Designing an antibody Fv against Brassica SP11-910

The target was SP11-910, a small Brassica protein, of which the sequence shown may be one domain. The site was a helical face and its neighbouring loops, rich in basic and amide side chains.

Target sequence: MKSPIYTLLWVILIIVSHFQVEANTMKRCNQTFKGDCQNNGNQLCKDSYWNVLKKRAYNCTCERFDGKQRVCKCNLREC

Starting antibody: VH: QVQLQESGPGLVEPSGTLSLTCAVSGGSISDGYYWTWVRQTPGTGLEWIGEITAKGSADYNPSLKSRVTISVDKSKNQFSLKLSSVIAADTAAYYCARDSGPYAGFDYWGQGTLVTVSS VL: DIQMTQSPSSLSASVGDRVSITCRASQNINSDVNWYQQKPGKAPKLLINAASTLQSGVPSRVSGSGSGTDFTLTISSLQSEDFATYYCQQAHDLPLTFGQGTKVEIK

Folding the sequences together gives this model.
Amino acid sequence: MKSPIYTLLWVILIIVSHFQVEANTMKRCNQTFKGDCQNNGNQLCKDSYWNVLKKRAYNCTCERFDGKQRVCKCNLREC
Amino acid sequence: QVQLQESGPGLVEPSGTLSLTCAVSGGSISDGYYWTWVRQTPGTGLEWIGEITAKGSADYNPSLKSRVTISVDKSKNQFSLKLSSVIAADTAAYYCARDSGPYAGFDYWGQGTLVTVSS
Amino acid sequence: DIQMTQSPSSLSASVGDRVSITCRASQNINSDVNWYQQKPGKAPKLLINAASTLQSGVPSRVSGSGSGTDFTLTISSLQSEDFATYYCQQAHDLPLTFGQGTKVEIK
Repeated sequence: MKSPIYTLLWVILIIVSHFQVEANTMKRCNQTFKGDCQNNGNQLCKDSYWNVLKKRAYNCTCERFDGKQRVCKCNLREC
Repeated sequence: QVQLQESGPGLVEPSGTLSLTCAVSGGSISDGYYWTWVRQTPGTGLEWIGEITAKGSADYNPSLKSRVTISVDKSKNQFSLKLSSVIAADTAAYYCARDSGPYAGFDYWGQGTLVTVSS
Repeated sequence: DIQMTQSPSSLSASVGDRVSITCRASQNINSDVNWYQQKPGKAPKLLINAASTLQSGVPSRVSGSGSGTDFTLTISSLQSEDFATYYCQQAHDLPLTFGQGTKVEIK
């Protein structure tokens, strides 16, 4: 009685611990926003993520797409 | 207008669990901000512990990640900190704070509460 | 982790002096630095966001500058209420980290 239930509980704990570690990993996300990168693309990308998506973005790189759009490549928990 | 207040025991035994709650008033914890714990010692200065959103998405300092849990209770307008297996080095002033937006500046802070780990 | 190194650790100054505090990041953090003032027994108070943006209610004698790895907080004419400890904080990546602080004392 004890052994099968105990083993299952330990396996579940190990799986849950593994998922918790992965859930805390930042991802490199790409998102397009209106406007170019100007001289402050990191700040513009952080502002865009916050104002449009209500997300905190980290370590942003900004690329101009066509002078009217920016491609923001940032670290986030989830895209 | 937004006010934060820490509460919890000021003394914790070694290997025990430090448990603190931050009550938010003058605003809603669901307002889309990040809710944060920071601690301070004279020796190590200010240390970011972690942050949480109202949806329960948390990020932790890797140095504490194995021992720390931050949680949010929207119905009580509160968020909390648990730090397990405490040692003397965990003695600090603990602050809760609100993250002010895209640049991770902490614009509102609690008054702070001293937690002592004493054998 | 991104390390933030402040200098000096402390300084003594008189009312009316110009003081500068520097913060150096261990890697390029663009302009992702915030500055705080802390008085004894109180929580830190946010002064400057994103290297140079002054928070509401902060006097104009306080300013921030820099980008990349080197950042400066300047108080152009020190007042009695400016005697405190000042911290920089990087917001470029997690974990968020603070400088060790600079204590500004009355000479």

Nothing was measured in the lab: the structures were modelled, and every outcome was computed from them. Numbering runs sequentially along each chain. Each candidate was built on, and compared with, the reference, meaning the best design up to that point.

1. The first candidate was heavy-chain Y103F + light-chain N30Q. Y103, in CDR-H3, lay against target Q43 and K46 and hydrogen-bonded to D47 and the Q43 backbone; N30, in CDR-L1, rested on target N42. The prediction was no change in binding, and the reference stayed. F103 kept only the Q43 packing, while Q30 added a hydrogen bond to N42, which may have offset the missing hydroxyl.

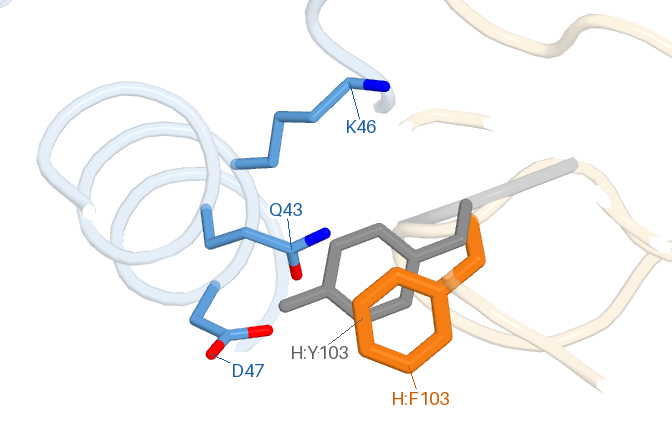
Heavy-chain Y103F beside target Q43, K46 and D47, with the old side chain gray, the new one orange and target residues blue. Each close-up shows one of several predicted models, with close polar atoms joined by dashes; the text goes by what most predictions agree on, which may be fewer bonds.

2. Next came heavy-chain D31P + Y103P. D31, in CDR-H1, had no lasting contact, whereas Y103 engaged target Q43, K46 and D47. The binder ended up binding far worse in the model, and both edits were dropped. No reliable bound structure emerged. Proline lacks tyrosine's reach and hydroxyl, and either proline might have distorted its loop.

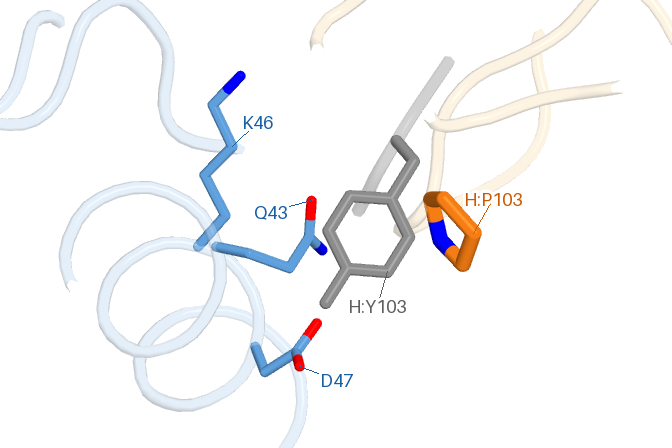
Heavy-chain Y103P with target Q43, K46 and D47.

3. Heavy-chain Y103F + light-chain D93S removed the same tyrosine hydroxyl and shortened a CDR-L3 residue that hydrogen-bonded to target N75. Predicted affinity fell sharply, and the reference stood. The model could not place the antibody with confidence. Since Y103F had been tolerated in candidate 1, suspicion fell on D93S, or on weakening two polar attachments together.

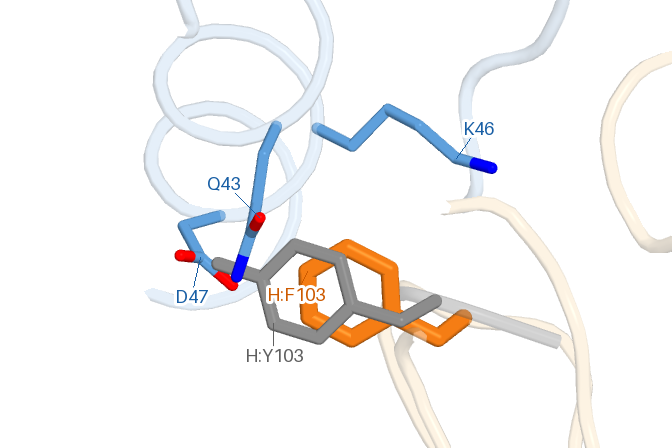
Heavy-chain Y103F with target Q43, K46 and D47.

4. In heavy-chain A104P + light-chain N30D, the old CDR-H3 alanine only grazed target R56, and N30 rested on target N42. This candidate won on predicted affinity and became the reference. P104 packed against R56 and Y58, D30 added a hydrogen bond to N42, and heavy-chain Y103 gained one to Q43. Proline plausibly filled space and stiffened the loop, while aspartate suited a basic surface. These gains apparently outweighed lost contacts from heavy-chain Y34 to the R56 backbone and from heavy-chain P102 and light-chain A91 to K46.

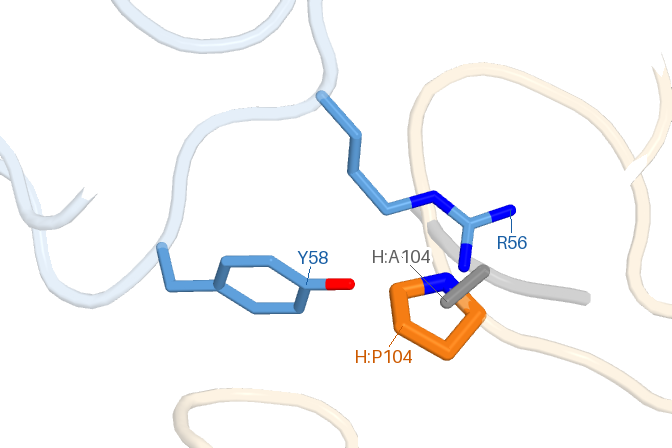
Heavy-chain A104P with target R56 and Y58.

5. Heavy-chain Y34F + S57Y altered a CDR-H1 residue lying against target R56 and a CDR-H2 residue against target R77. Binding was predicted to be about the same, so neither edit was kept. F34 touched both W50 and R56, Y57 remained against R77, and heavy-chain P104 lost Y58. The hydroxyl at position 34 seemed dispensable.

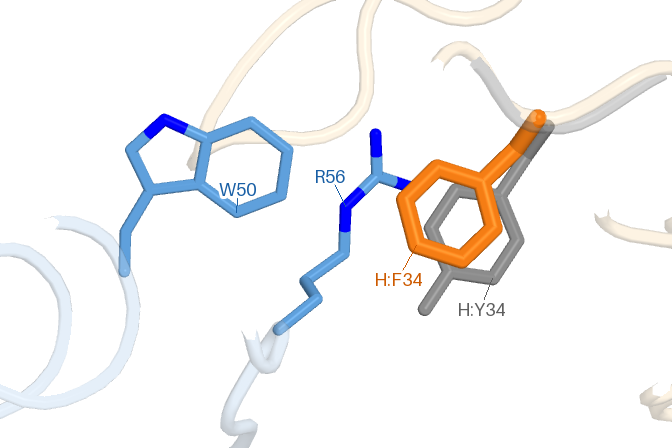
Heavy-chain Y34F with target W50 and R56.

6. Heavy-chain Y34A + P102G trimmed the side chains that met target R56 and W50, respectively. The modelled binder ended up binding worse and was set aside. A34 made no lasting contact, and G102 merely brushed Q43, D47 and W50. Nearby, heavy-chain Y103 lost its K46 packing and a bond to Q43, and P104 lost Y58. Less nonpolar surface and a looser CDR-H3 were likely causes.

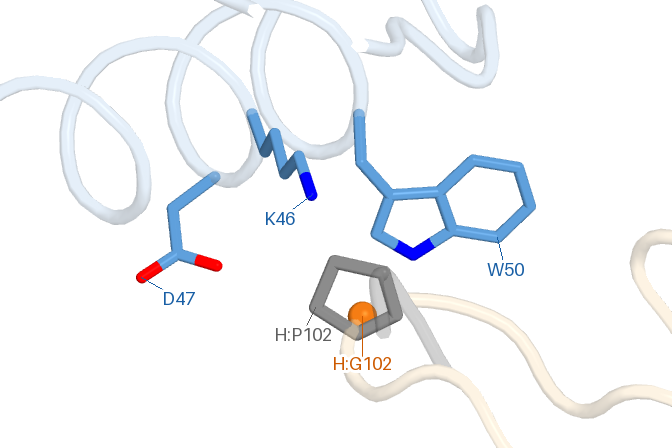
Heavy-chain P102G with target K46, D47 and W50.

7. Heavy-chain G105K + F106Y changed two CDR-H3 residues with no persistent target contact. Predicted affinity increased, making this the reference. Neither new side chain engaged the target, although heavy-chain Y34 now packed on W50. The contacts explained little; an indirect effect on loop shape was possible.

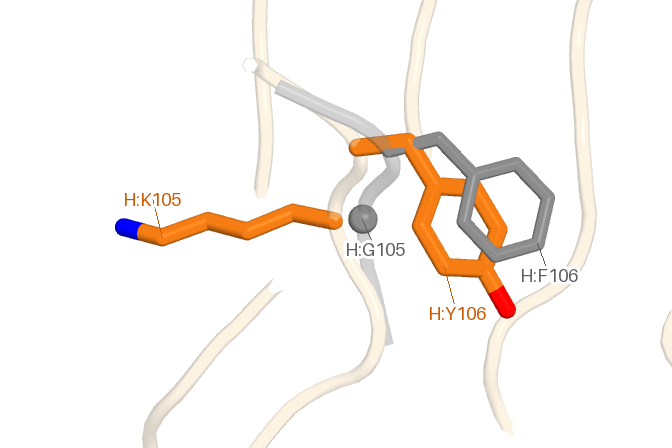
Heavy-chain G105K + F106Y, with no target residue near enough to draw.

8. Heavy-chain G56N + G101I replaced two glycines. G56, in CDR-H2, had no regular contact, while the G101 backbone, in CDR-H3, hydrogen-bonded to target R56. The candidate tied on predicted affinity and was not carried forward. N56 stayed clear of the target. I101 gave up the bond and packed on W50, which heavy-chain Y34 ceased to touch, suggesting a roughly even trade.

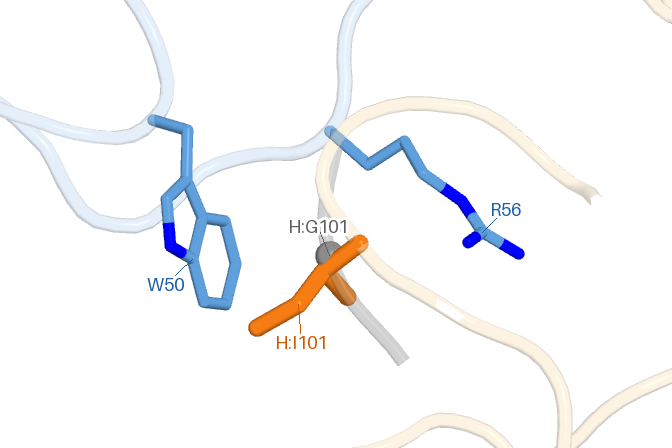
Heavy-chain G101I with target W50 and R56.

9. Heavy-chain D31S + D59N removed two negative charges: D31 had no stable partner, and D59, in CDR-H2, formed a salt bridge with target R77. Little change in binding was predicted, and the reference remained. S31 found no partner either, and N59 only skimmed N24, M26, Y58 and R77. That salt bridge evidently contributed little, perhaps because water competed for it.

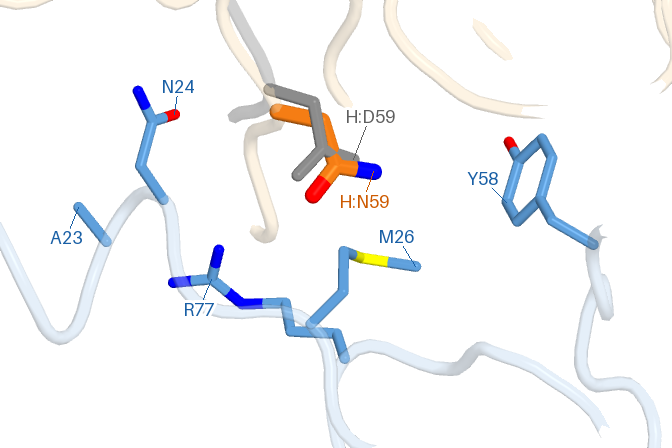
Heavy-chain D59N with target A23, N24, M26, Y58 and R77.

10. With heavy-chain Y34L + A58V, the edits fell on the ring against target W50 and R56 and a CDR-H2 alanine just brushing target N24 and R77. The binder was expected to bind about as well as before, so neither was retained. L34 preserved both contacts, the V58 backbone hydrogen-bonded to R77, and heavy-chain P102 reached D47. Position 34 appeared to need nonpolar bulk more than aromaticity.

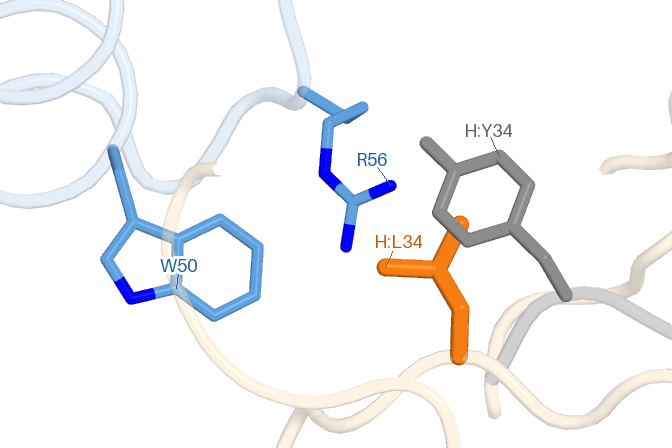
Heavy-chain Y34L with target W50 and R56.

11. Heavy-chain G101T + light-chain H92R followed. The G101 backbone bonded to target R56. H92, in CDR-L3, bonded to target K46 through its backbone and held target N59 by packing and by backbone and side-chain hydrogen bonds. Predicted affinity dropped steeply, and the candidate was discarded. T101 traded R56 for W50, as isoleucine had without penalty. R92 kept N59 and bonded to N42 but lost K46. Positive charge near that lysine was a plausible cause.

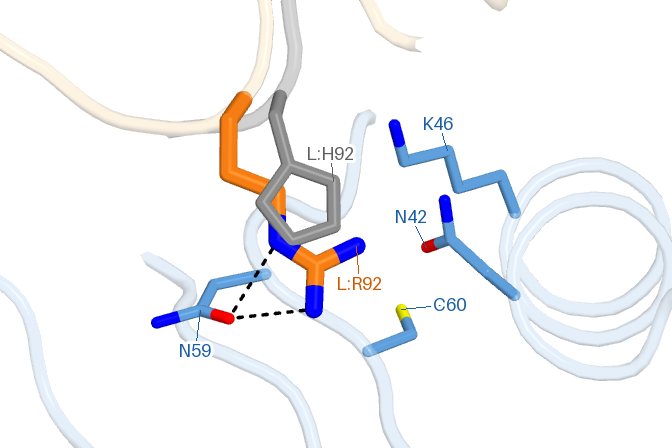
Light-chain H92R with target N42, K46, N59 and C60.

12. Heavy-chain Y103F + light-chain D32N addressed the tyrosine bonded to target Q43 and D47, and a CDR-L1 aspartate that hydrogen-bonded to target N42 and formed a salt bridge with K46. The candidate lost heavily on predicted affinity, leaving the reference unchanged. F103 still packed but made no hydrogen bonds, N32 bonded only to Q43, and heavy-chain Y34 lost W50. The missing K46 salt bridge probably mattered, possibly compounded by the missing hydroxyl.

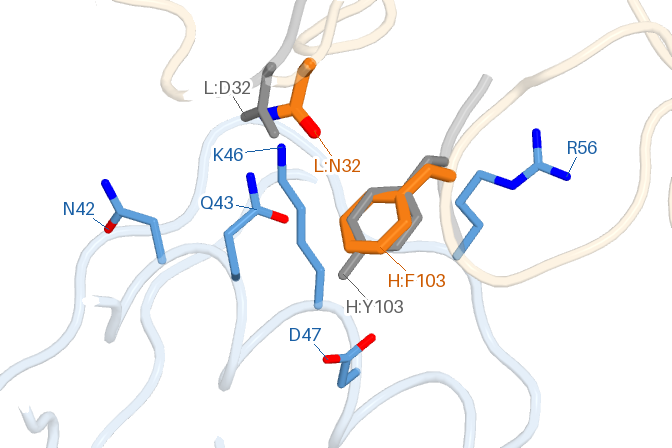
Heavy-chain Y103F + light-chain D32N with target N42, Q43, K46, D47 and R56.

13. Heavy-chain P104A + light-chain D30N reversed candidate 4, removing the proline against target R56 and Y58 and the aspartate bonded to target N42. The prediction was a much worse binder, so P104 and D30 stayed. A104 scarcely reached R56, and N30 packed without bonding. Light-chain A91 regained its backbone bond to K46, apparently to little benefit. This supported the pair's value without showing which member mattered more.

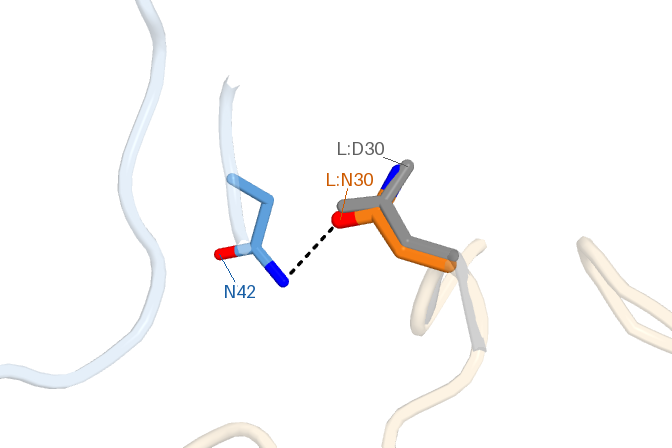
Light-chain D30N with target N42.

14. This candidate combined heavy-chain G32D + Y34F + D59I with light-chain H92N. G32, in CDR-H1, had no regular contact, Y34 lay against target W50 and R56, D59 paired with target R77, and H92 held target K46 and N59. The binder ended up binding better in the model and became the reference. D32 grazed W50 and K54, F34 added R77, and I59 packed against N24, M26 and R77. N92 kept the backbone bonds and packing but lost the side-chain bond to N59. Heavy-chain E51 gained a salt bridge to R77, and S57 a hydrogen bond. Better packing around R77, with its charge still paired, may have helped, though no edit was isolated.

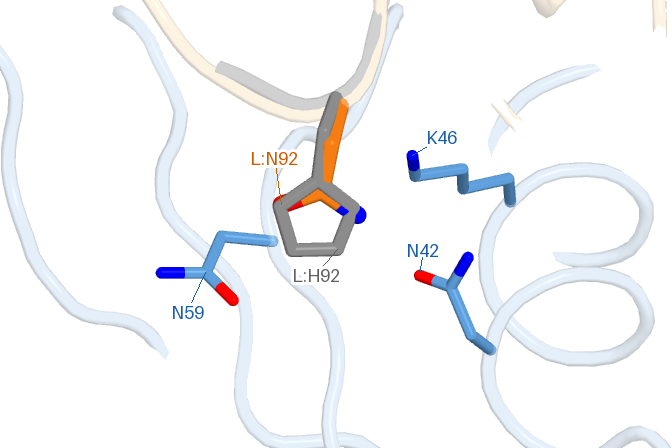
Light-chain H92N with target N42, K46 and N59.

15. Heavy-chain E51D + light-chain N92M changed the CDR-H2 glutamate bonded to target Y58 and R77, and the asparagine holding target K46 and N59. Predicted affinity stayed put, as did the reference. The shorter D51 kept the salt bridge but lost Y58. M92 lost K46, retained its N59 contacts and packed on N42. Heavy-chain T53 gained R77 packing, while S57 and S100 lost bonds to R77 and R56, respectively. The surviving salt bridge and backbone pairing may have sufficed.

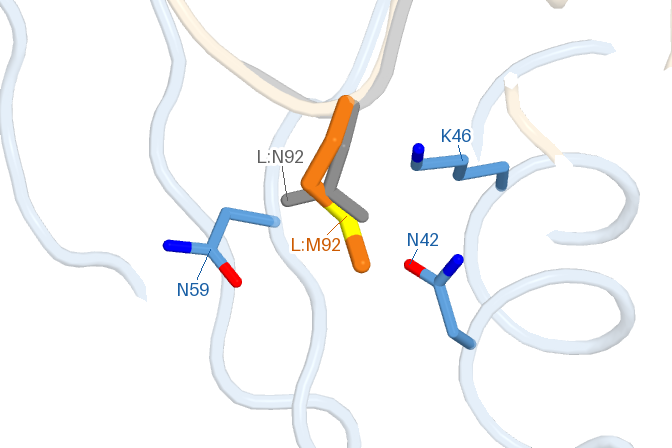
Light-chain N92M with target N42, K46 and N59.

16. Heavy-chain G101K + light-chain A91R replaced the glycine bonded to target R56 and a CDR-L3 alanine that only brushed target K46. The candidate lost by a wide margin on predicted affinity and was dropped. K101 packed on W50, while R91 sat close to the like-charged R56. Heavy-chain F34 and P102 both lost W50, and Y103 lost its bond to the Q43 backbone. Repulsion and crowding probably disturbed the interface.

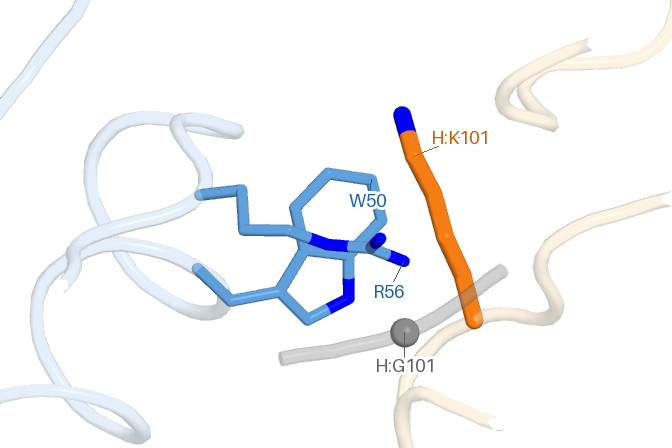
Heavy-chain G101K with target W50 and R56.

The best design overall was candidate 14, carrying heavy-chain G32D + Y34F + D59I + A104P + G105K + F106Y and light-chain N30D + H92N. Its interface was confidently modelled, and it was predicted to bind far better than the starting antibody.

Final antibody: VH: QVQLQESGPGLVEPSGTLSLTCAVSGGSISDDYFWTWVRQTPGTGLEWIGEITAKGSAIYNPSLKSRVTISVDKSKNQFSLKLSSVIAADTAAYYCARDSGPYPKYDYWGQGTLVTVSS VL: DIQMTQSPSSLSASVGDRVSITCRASQNIDSDVNWYQQKPGKAPKLLINAASTLQSGVPSRVSGSGSGTDFTLTISSLQSEDFATYYCQQANDLPLTFGQGTKVEIK

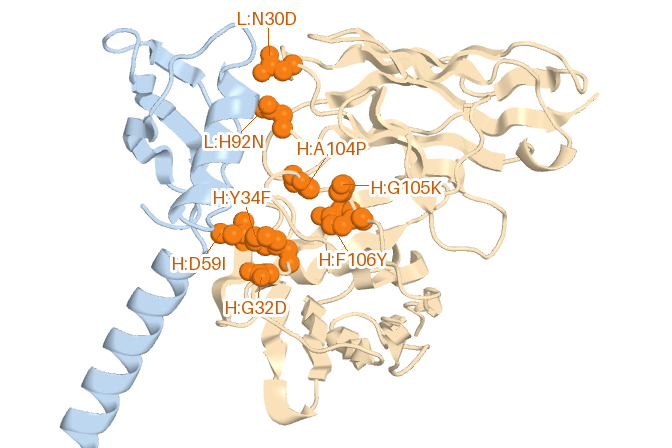
The final complex, with the target pale blue, the binder pale orange and side chains differing from the start as orange spheres.

For this target, the predictions favored acidic partners for its basic residues: light-chain D32 for K46, heavy-chain D99 (never varied) for R56, and an acid at heavy-chain 51 for R77. They favored nonpolar packing around target W50, R56 and M26, supplied by a bulky residue at heavy-chain 34, prolines at 102 and 104, and isoleucine at 59. Heavy-chain Y103 served target Q43 and D47, while light-chain D30 and D93 served N42 and N75. Light-chain 92 paired with the target N59 backbone and accepted varied neutral side chains. Because edits came in groups, these individual roles remained inferences. The predictions argued against adding positive charge near target K46 or R56, stripping the side chains around W50, putting proline at heavy-chain 103, and removing that tyrosine's hydroxyl together with light-chain D32 or D93.